# An antibody Fv against a pyridoxamine 5'-phosphate oxidase domain protein

The target is a pyridoxamine 5'-phosphate oxidase N-terminal domain-containing protein from the Patescibacteria group.

Target sequence (residues cited without a prefix): MGKRTNVLIGQDIFKFLNKNGIMTLATQSSKGPWVCTVYYGIDKDMNLYIVTDPNSIHGKDMTKNNKIAFNIFDSHQKIFGPKKGIQGSGTIEKVKGIINLTKALALWHKQNPGVEKEITIKEVIKFADTNIWRITPKYLKFFNKELYAPEEYGIWEA

Starting Fv (heavy chain H: and light chain L:, each numbered sequentially): VH: QVQLVQSGAEVKKPGASVKVSCKGSGYNFREYVMHWVRQAPGQRLEWIGEIITFKKDSRYNQKFKGRVTLTVDISASTAYMELSSLRSEDTAVYYCARIKLFTPYFDIWGQGTLVTVSS VL: DVVMTQSPLSLPVTPGEPASISCRSSQSLLFEDVMNFLNWYLQKPGQSPQLLIYGASNRASGVPDRFSGSGSGTDFTLKISRVEAEDVGVYYCMQSNHDPFTFGQGTKVEIK

The predicted pose of the binder on its target:
Amino acid sequence: MGKRTNVLIGQDIFKFLNKNGIMTLATQSSKGPWVCTVYYGIDKDMNLYIVTDPNSIHGKDMTKNNKIAFNIFDSHQKIFGPKKGIQGSGTIEKVKGIINLTKALALWHKQNPGVEKEITIKEVIKFADTNIWRITPKYLKFFNKELYAPEEYGIWEA
Amino acid sequence: QVQLVQSGAEVKKPGASVKVSCKGSGYNFREYVMHWVRQAPGQRLEWIGEIITFKKDSRYNQKFKGRVTLTVDISASTAYMELSSLRSEDTAVYYCARIKLFTPYFDIWGQGTLVTVSS
Amino acid sequence: DVVMTQSPLSLPVTPGEPASISCRSSQSLLFEDVMNFLNWYLQKPGQSPQLLIYGASNRASGVPDRFSGSGSGTDFTLKISRVEAEDVGVYYCMQSNHDPFTFGQGTKVEIK
Repeated sequence: MGKRTNVLIGQDIFKFLNKNGIMTLATQSSKGPWVCTVYYGIDKDMNLYIVTDPNSIHGKDMTKNNKIAFNIFDSHQKIFGPKKGIQGSGTIEKVKGIINLTKALALWHKQNPGVEKEITIKEVIKFADTNIWRITPKYLKFFNKELYAPEEYGIWEA
Repeated sequence: QVQLVQSGAEVKKPGASVKVSCKGSGYNFREYVMHWVRQAPGQRLEWIGEIITFKKDSRYNQKFKGRVTLTVDISASTAYMELSSLRSEDTAVYYCARIKLFTPYFDIWGQGTLVTVSS
Repeated sequence: DVVMTQSPLSLPVTPGEPASISCRSSQSLLFEDVMNFLNWYLQKPGQSPQLLIYGASNRASGVPDRFSGSGSGTDFTLKISRVEAEDVGVYYCMQSNHDPFTFGQGTKVEIK
């Protein structure tokens, strides 16, 4: 098996991210680390978009320190079966501008269908609850024994 | 009736500042985004920036970086655009325009404010 | 900046005849195969601009069905199936897919 390039590993990662919609997000503060579960959307450049409350523990953490980590996996994986998952790190920032908010929400709904009537741009931008965030990945580790032998993972770097 | 009413025409000297007001009525001011656009004589329409009224978050065309400030007074349902260090090239009609919720376009425009910069 | 190029810049028309205005963008306005961030405005003499078409092809409320928009990506067209005297003014395309938002030069439509 030939060694995959950064570009080819990135394509593998994009396909996996596009098939999933939930991540465990890790944030940090002076009080230590925190984790939460968030739904995400993705664009063609592998930026990830989440809709979450800036007044939550993780929202306050991300406002003060934009460095984050995240994990995406299929929770139905069996102990002795194939394993697939992404471990990643990068930066996060609030999406600014009404057009950019509209785009980000559209990508989020594309990946998380079925709540378009309940989670609208009006609800997202209304008062204190208007907070869509963009994650820019810097380092991604994709565990996939079927694609990456004998190491069992590929590494993508920005 | 939904309206955006702007302050009157202004004549300024180079180096001065101008502050144009835009009062919204007939709608919930907090639920919209205010944009500013200008048109110099014989020139294209040119986007200046936006402010999300309830968050007071602003975003500017880099062409105006450092010279434009967008603000709002929510209790008065009024948006303001201040442009400093004026040049003769800043002579234009200045418009406020709002973005309709759930759509990426300007649905209501103010009547325009002529700003003339001359020595 | 994304350059928006309209053609023609001047369009003399006879009432009752069709008219067509082209708008070309230096970068794609199609966002993620979902929608085009291209809008059309009409500025009638002595007035502020008013919205005609949004998202390349959607008529704004109150706009007569003789106005239609088409195109995707970088090439867009506004058509007036039968020009009326009240349609005179300057037509602008505008893109909102890229910062900063930019407008075309304008197309002046006037009666021959």

Every structure and effect on binding described here comes from computation, not experiment.

## CDR-H2 and the surrounding loops

What swapping H:Lys55 to Tyr and L:Phe31 to Asp does, in the model, is reduce binding. CDR-H2 trades a positive charge for a ring, while CDR-L1 trades a ring for a negative charge. Neither the starting Fv nor this variant docks reliably, so contacts offer no explanation. The starting Fv remains the parent sequence, the best design so far.

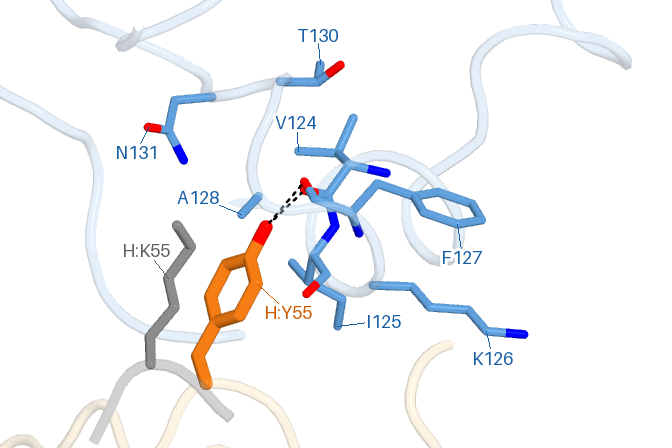
H:Lys55 to Tyr, with the old side chain gray, the new one orange and target residues, including Val124 through Ala128, blue. In every panel, a dashed line is a polar contact in that particular model; some don't hold up in repeat predictions, and the text doesn't count them.

Computed for H:Val33 to Trp, H:Phe54 to Asn, L:Phe37 to Tyr and L:Ser96 to Asp: weaker binding. These swaps add bulk to CDR-H1 and polarity to CDR-H2, CDR-L1 and CDR-L3. Again there is no dependable structure to interpret, and none is kept.

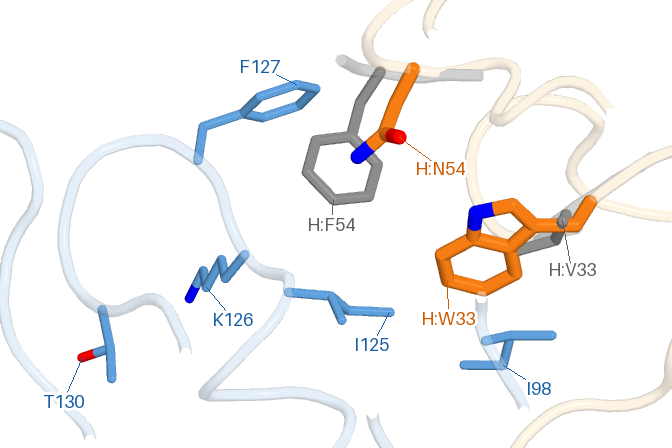
H:Phe54 to Asn and H:Val33 to Trp, with target Ile98, Ile125, Lys126 and Phe127.

Swapping H:Phe54 to Ile and L:Val34 to Leu appears to improve predicted binding greatly. The Fv now takes up a well-defined position. H:Ile54 in CDR-H2 rests against target Lys126, and L:Leu34 in CDR-L1 grazes Ala106, Leu107 and Lys110 on a target helix. Aliphatic side chains may suit these partners, since even lysine has a long hydrocarbon stem. The swaps cannot be credited separately, and both enter the parent sequence.

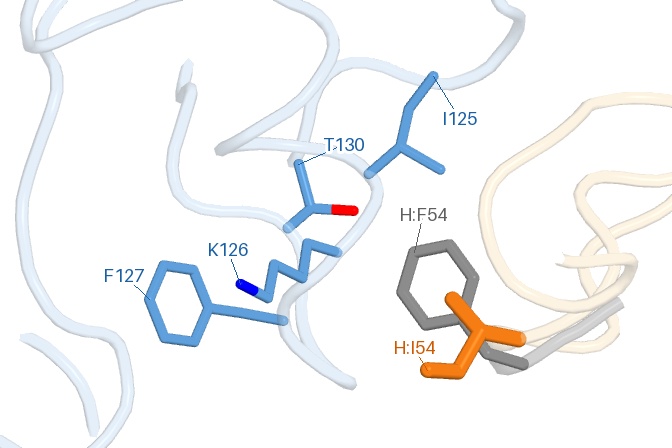
H:Phe54 to Ile, with target Ile125, Lys126, Phe127 and Thr130.

## The light chain near target Lys103

The thing to know about H:Asp57 to Glu with L:Asn97 to Tyr is that the pair sharply weakens the modelled interaction. In the parent sequence, H:Asp57 in CDR-H2 just reaches Thr130, while L:Asn97 in CDR-L3 hydrogen-bonds to Lys103 through both backbone and side chain. The variant cannot be placed reliably on the target, which leaves the cause unresolved. It is set aside.

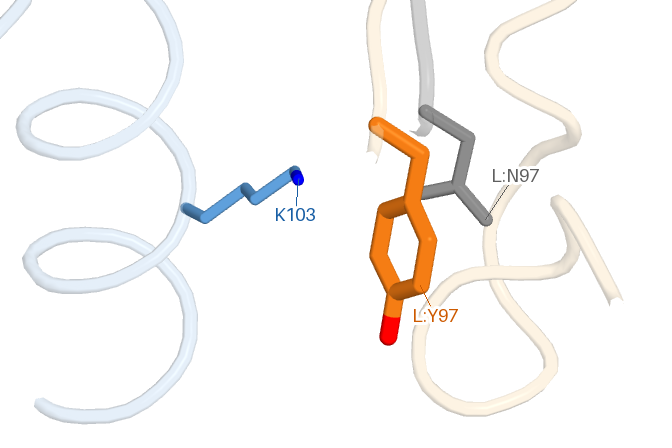
L:Asn97 to Tyr, with target Lys103.

If the parent sequence takes H:Asp57 to Val and L:Phe37 to Leu, it is expected to bind less strongly. H:Val57 finds no lasting partner. L:Phe37 in CDR-L1 lies against Ile99 and Lys103, whereas leucine keeps only Lys103. Elsewhere, H:Lys55 loses its contact with Ala128 and its hydrogen bond to the Asp129 backbone, and H:Pro104 leaves Thr102. This suggests a general loosening, and neither swap is retained.

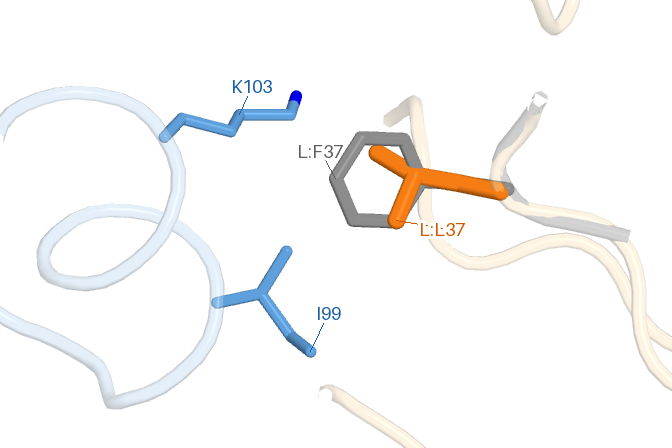
L:Phe37 to Leu, with target Ile99 and Lys103.

What L:Glu32 to Asp, L:Phe37 to Tyr and L:Asn97 to Leu do together is cut predicted binding severely. L:Glu32 in CDR-L1 normally touches Asp43, Lys44 and Leu107 and hydrogen-bonds to the Lys44 backbone, despite the like charge on Asp43. The shorter aspartate may not reach that bond. However, the other swaps both alter partners of Lys103, and the variant has no trustworthy structure to settle the matter. The parent sequence stands.

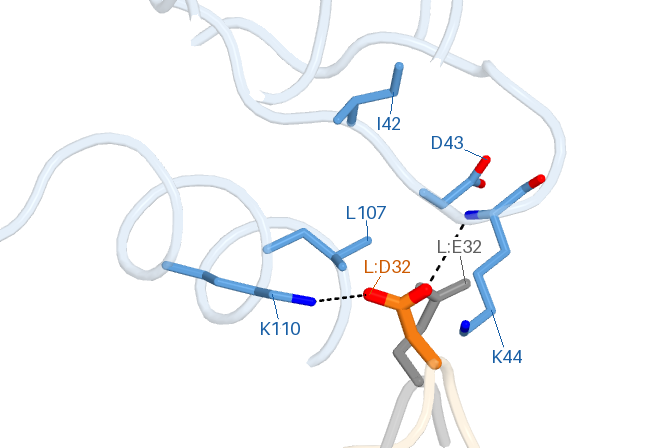
L:Glu32 to Asp, with target Asp43, Lys44, Leu107 and Lys110.

Computed for H:Ile99 to Asp, H:Pro104 to Glu and L:Asn97 to Met: essentially unaltered binding. In CDR-H3, aspartate only skims Ile98, where isoleucine sits snugly, and glutamate gives up proline's contacts with target Ile99 and Thr102. L:Met97 keeps the backbone hydrogen bond to Lys103 and replaces the side-chain bond with packing. New contacts, including H:Glu50 with Ile98 and H:Leu101 with Ile121, may offset the losses. The swaps are not carried forward.

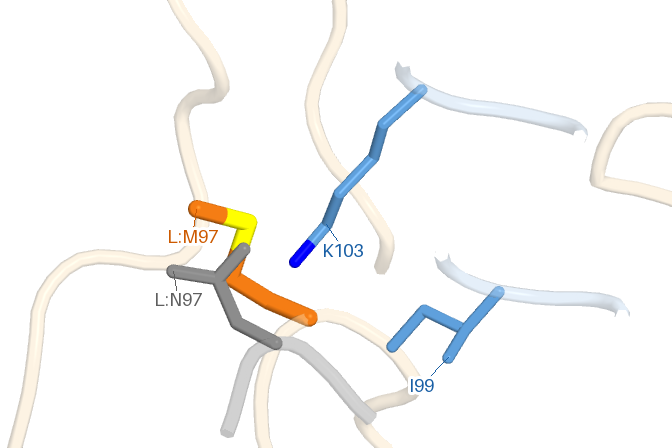
L:Asn97 to Met, with target Ile99 and Lys103.

## The heavy chain along target Ile121 to Thr130

Swapping H:Arg30 to Ile and H:Lys55 to Phe appears to improve binding in the model. H:Arg30 in CDR-H1 has no stable partner, but isoleucine settles against Ile125. H:Phe55 forfeits lysine's hydrogen bonds to the Phe127 and Asp129 backbones, yet still covers Ala128, Asp129 and Thr130 and also reaches Val124. H:Glu31 gains contact with Ile125, and H:Ile54 with Ala128. Burial of this nonpolar helix end plausibly outweighs the lost bonds. Both swaps join the parent sequence.

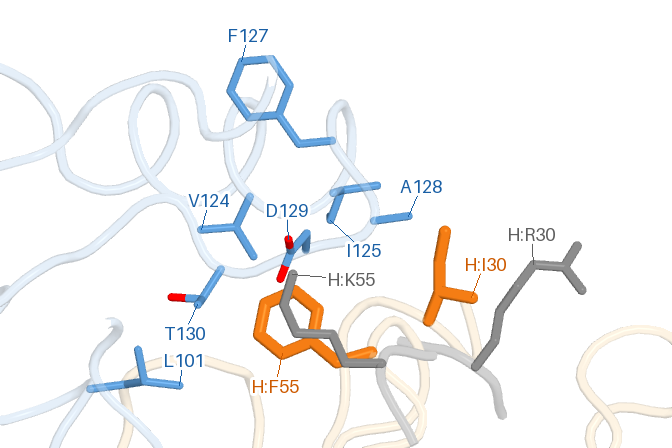
H:Lys55 to Phe and H:Arg30 to Ile, with target Val124, Ile125 and Phe127 through Thr130.

The thing to know about H:Phe102 to Trp, L:Glu32 to Tyr and L:Phe101 to Leu is that together they greatly weaken the predicted interaction. H:Phe102 in CDR-H3 occupies a largely hydrophobic pocket formed by target Leu101, Leu105, Ile121, Val124 and Ile132, where tryptophan may be too large. The variant also replaces the glutamate bonded to Lys44 and the CDR-L3 ring lying on target Ile99. It docks too uncertainly to apportion blame and is dropped.

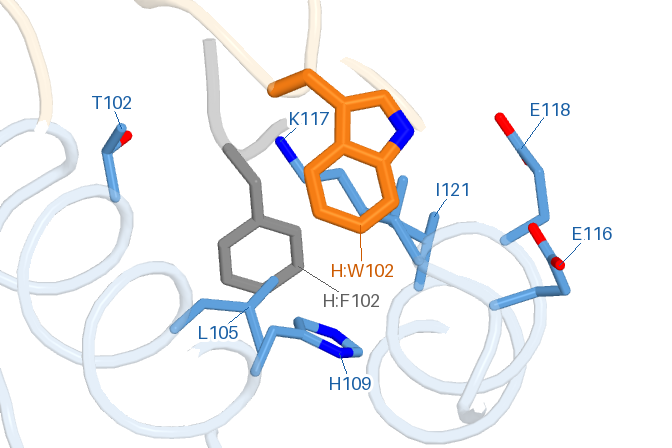
H:Phe102 to Trp, laid onto the parent sequence's pose, with target Thr102, Leu105, Lys117 and Ile121.

## The loops facing target Lys44, Ile99 and Lys103

If the swaps are instead L:Glu32 to Ile and L:Phe101 to Arg, the Fv is predicted to bind far less strongly. Isoleucine cannot reproduce glutamate's hydrogen bond to Lys44, and arginine would bring a charge against nonpolar target Ile99. Either could be costly, though without a credible structure both remain inferences. The parent sequence is unchanged.

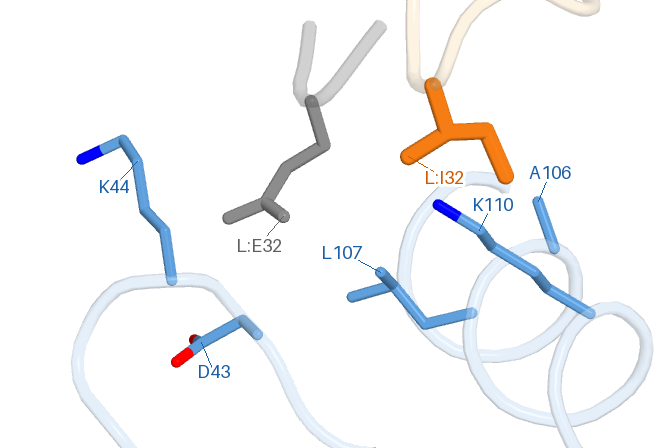
L:Glu32 to Ile, with target Asp43, Lys44, Leu107 and Lys110.

What H:Asp57 to Glu, L:Ser96 to Ala and L:Phe101 to Met do, basically, is boost computed binding. Before and after, H:57 brushes Lys96, L:96 brushes target Ile99, and L:101 presses on that same isoleucine. Elsewhere, H:Arg59 gains contact with Gly97. Alanine and flexible methionine may fit Ile99 more comfortably, but such similar contacts explain little. All three swaps pass into the parent sequence.

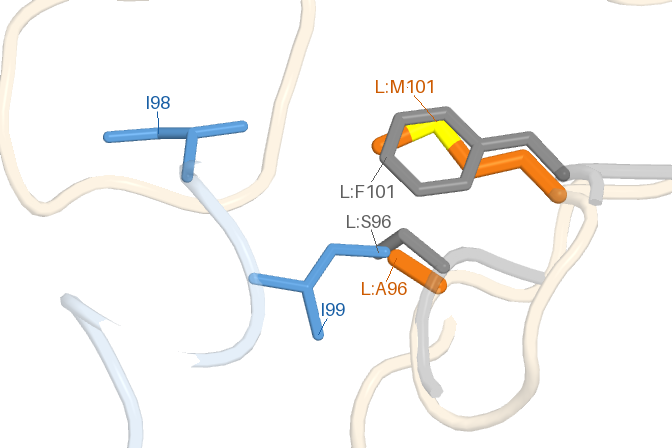
L:Phe101 to Met and L:Ser96 to Ala, with target Ile98 and Ile99.

Computed for H:Pro104 to Thr and L:Asn97 to Tyr: about the same binding. Threonine meets Thr102 as proline does. Tyrosine preserves the backbone bond to Lys103 and lies against the lysine in place of asparagine's side-chain bond. H:Leu101 gains Ile121, while H:Arg59 leaves Gly97 and H:Phe102 loses a backbone hydrogen bond to Lys117. The exchanges seem to cancel, and the parent sequence stays.

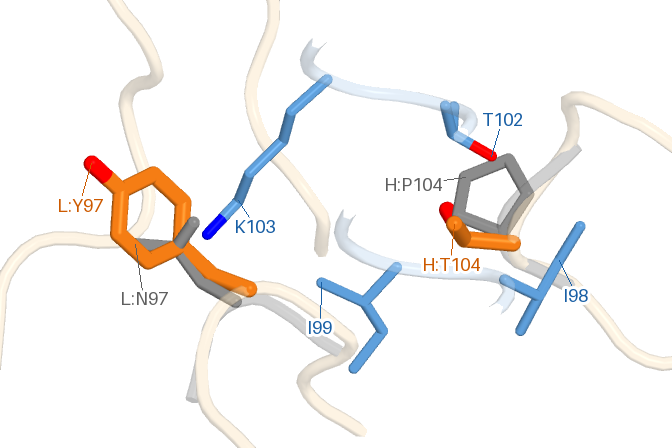
L:Asn97 to Tyr and H:Pro104 to Thr, with target Ile98, Ile99, Thr102 and Lys103.

Combining H:Pro104 to Thr and L:Asn97 to Tyr with L:Leu30 to Phe and L:Asp99 to Glu appears to improve predicted binding. H:Thr104 now meets target Ile99 as well as Thr102, L:Tyr97 again lies on Lys103, and H:Lys100 and H:Leu101 both gain Ile121. L:Glu99 just reaches target Ile99, which aspartate does not, while neither residue at L:30 holds a contact. Comparison with the preceding variant points to the two added swaps, perhaps acting through loop shape. All four are adopted.

The parent sequence now holds both H:Glu57 and L:Tyr97, a pair that fares very poorly in an earlier variant. Their effect seems to depend on the surrounding sequence.

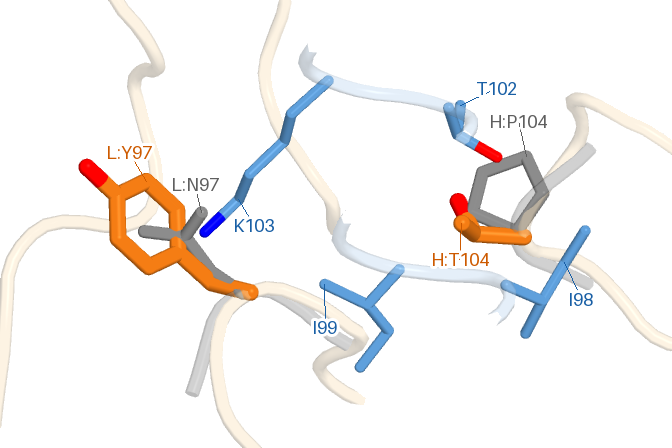
L:Asn97 to Tyr and H:Pro104 to Thr in this variant, with target Ile98, Ile99, Thr102 and Lys103.

## The interface rim and the CDR-H3 pocket

The thing to know about H:Phe55 to Lys, H:Glu57 to Asp, L:Leu34 to Val and L:Ala96 to Ser is that these returns to starting residues weaken the modelled interaction. H:Lys55 regains its bond to the Phe127 backbone but abandons Val124 and Ala128 through Thr130. H:Asp57 falls short of Lys96. L:Val34 only skims Ala106 and Lys110, whereas leucine by now sits firmly against both and Leu107. L:96 still grazes target Ile99. Reduced packing is a plausible shared cause, and the reversions are discarded.

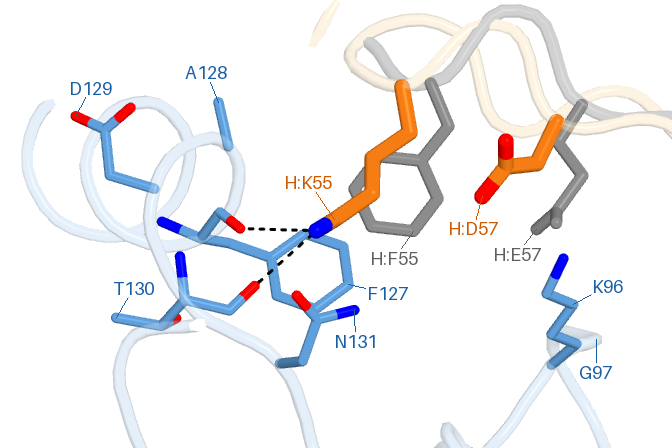
H:Phe55 to Lys and H:Glu57 to Asp, with target Lys96, Gly97 and Phe127 through Asn131.

If the parent sequence takes H:Val33 to Phe and H:Phe102 to Asn, it is expected to bind less strongly. H:Phe33 extends valine's contact with Ile98 to target Leu101 and Ile125, and H:Glu31 gains a salt bridge to Lys122. Yet H:Asn102 retains only Ile121 from phenylalanine's pocket, touching it and hydrogen-bonding to its backbone. Vacating the pocket probably outweighs the gains, although the swaps are not tested apart. Neither is kept.

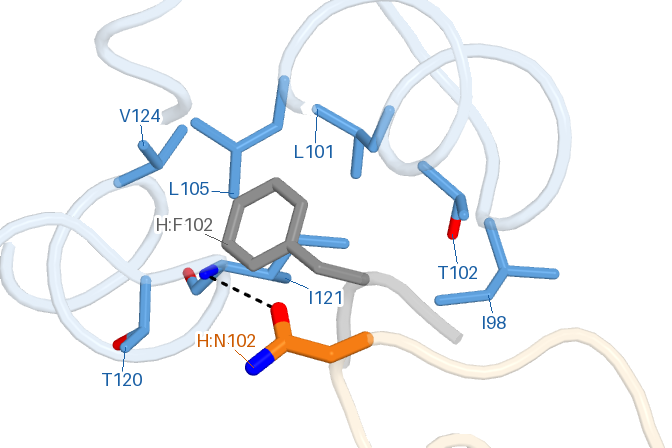
H:Phe102 to Asn, with target Leu101, Leu105, Thr120, Ile121 and Val124.

## The interface as a whole

The best design is the standing parent sequence, predicted to bind far better than the starting Fv and with a confidently modelled interface. Its new residues are H:Ile30, H:Ile54, H:Phe55, H:Glu57, H:Thr104, L:Phe30, L:Leu34, L:Ala96, L:Tyr97, L:Glu99 and L:Met101.

Final sequence: VH: QVQLVQSGAEVKKPGASVKVSCKGSGYNFIEYVMHWVRQAPGQRLEWIGEIITIFKESRYNQKFKGRVTLTVDISASTAYMELSSLRSEDTAVYYCARIKLFTTYFDIWGQGTLVTVSS VL: DVVMTQSPLSLPVTPGEPASISCRSSQSLFFEDLMNFLNWYLQKPGQSPQLLIYGASNRASGVPDRFSGSGSGTDFTLKISRVEAEDVGVYYCMQAYHEPMTFGQGTKVEIK

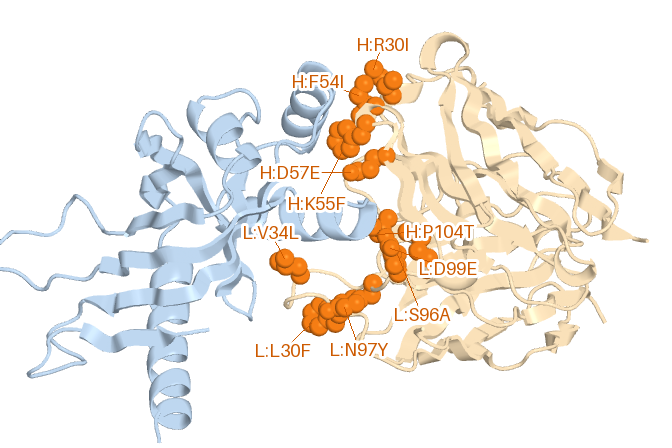
The final complex, with the target pale blue, the binder pale orange and side chains that differ from the start as orange spheres.

The predictions favor broad nonpolar coverage of the target's helices: phenylalanine at H:102 in the pocket by Leu105 and Ile121, isoleucines at H:30 and H:54 on Ile125, and phenylalanine at H:55 over Val124 and the following loop. On the light chain, they favor leucine at L:34 against Leu107, phenylalanine at L:37 by Lys103, and methionine at L:101 on target Ile99.

The favored polar contacts include L:Glu32 with the Lys44 backbone, H:Glu50 with the Ile98 backbone, and a salt bridge from H:Lys100 to Glu118, though the latter two positions are never varied. L:97 can keep its backbone bond to Lys103 as asparagine, methionine or tyrosine.

The predictions disfavor enlarging H:Phe102 or making it small and polar, replacing L:Glu32 or L:Phe37, and placing a positive charge at L:101. Each of these preferences rests on swaps made in groups, so it may shift in another sequence.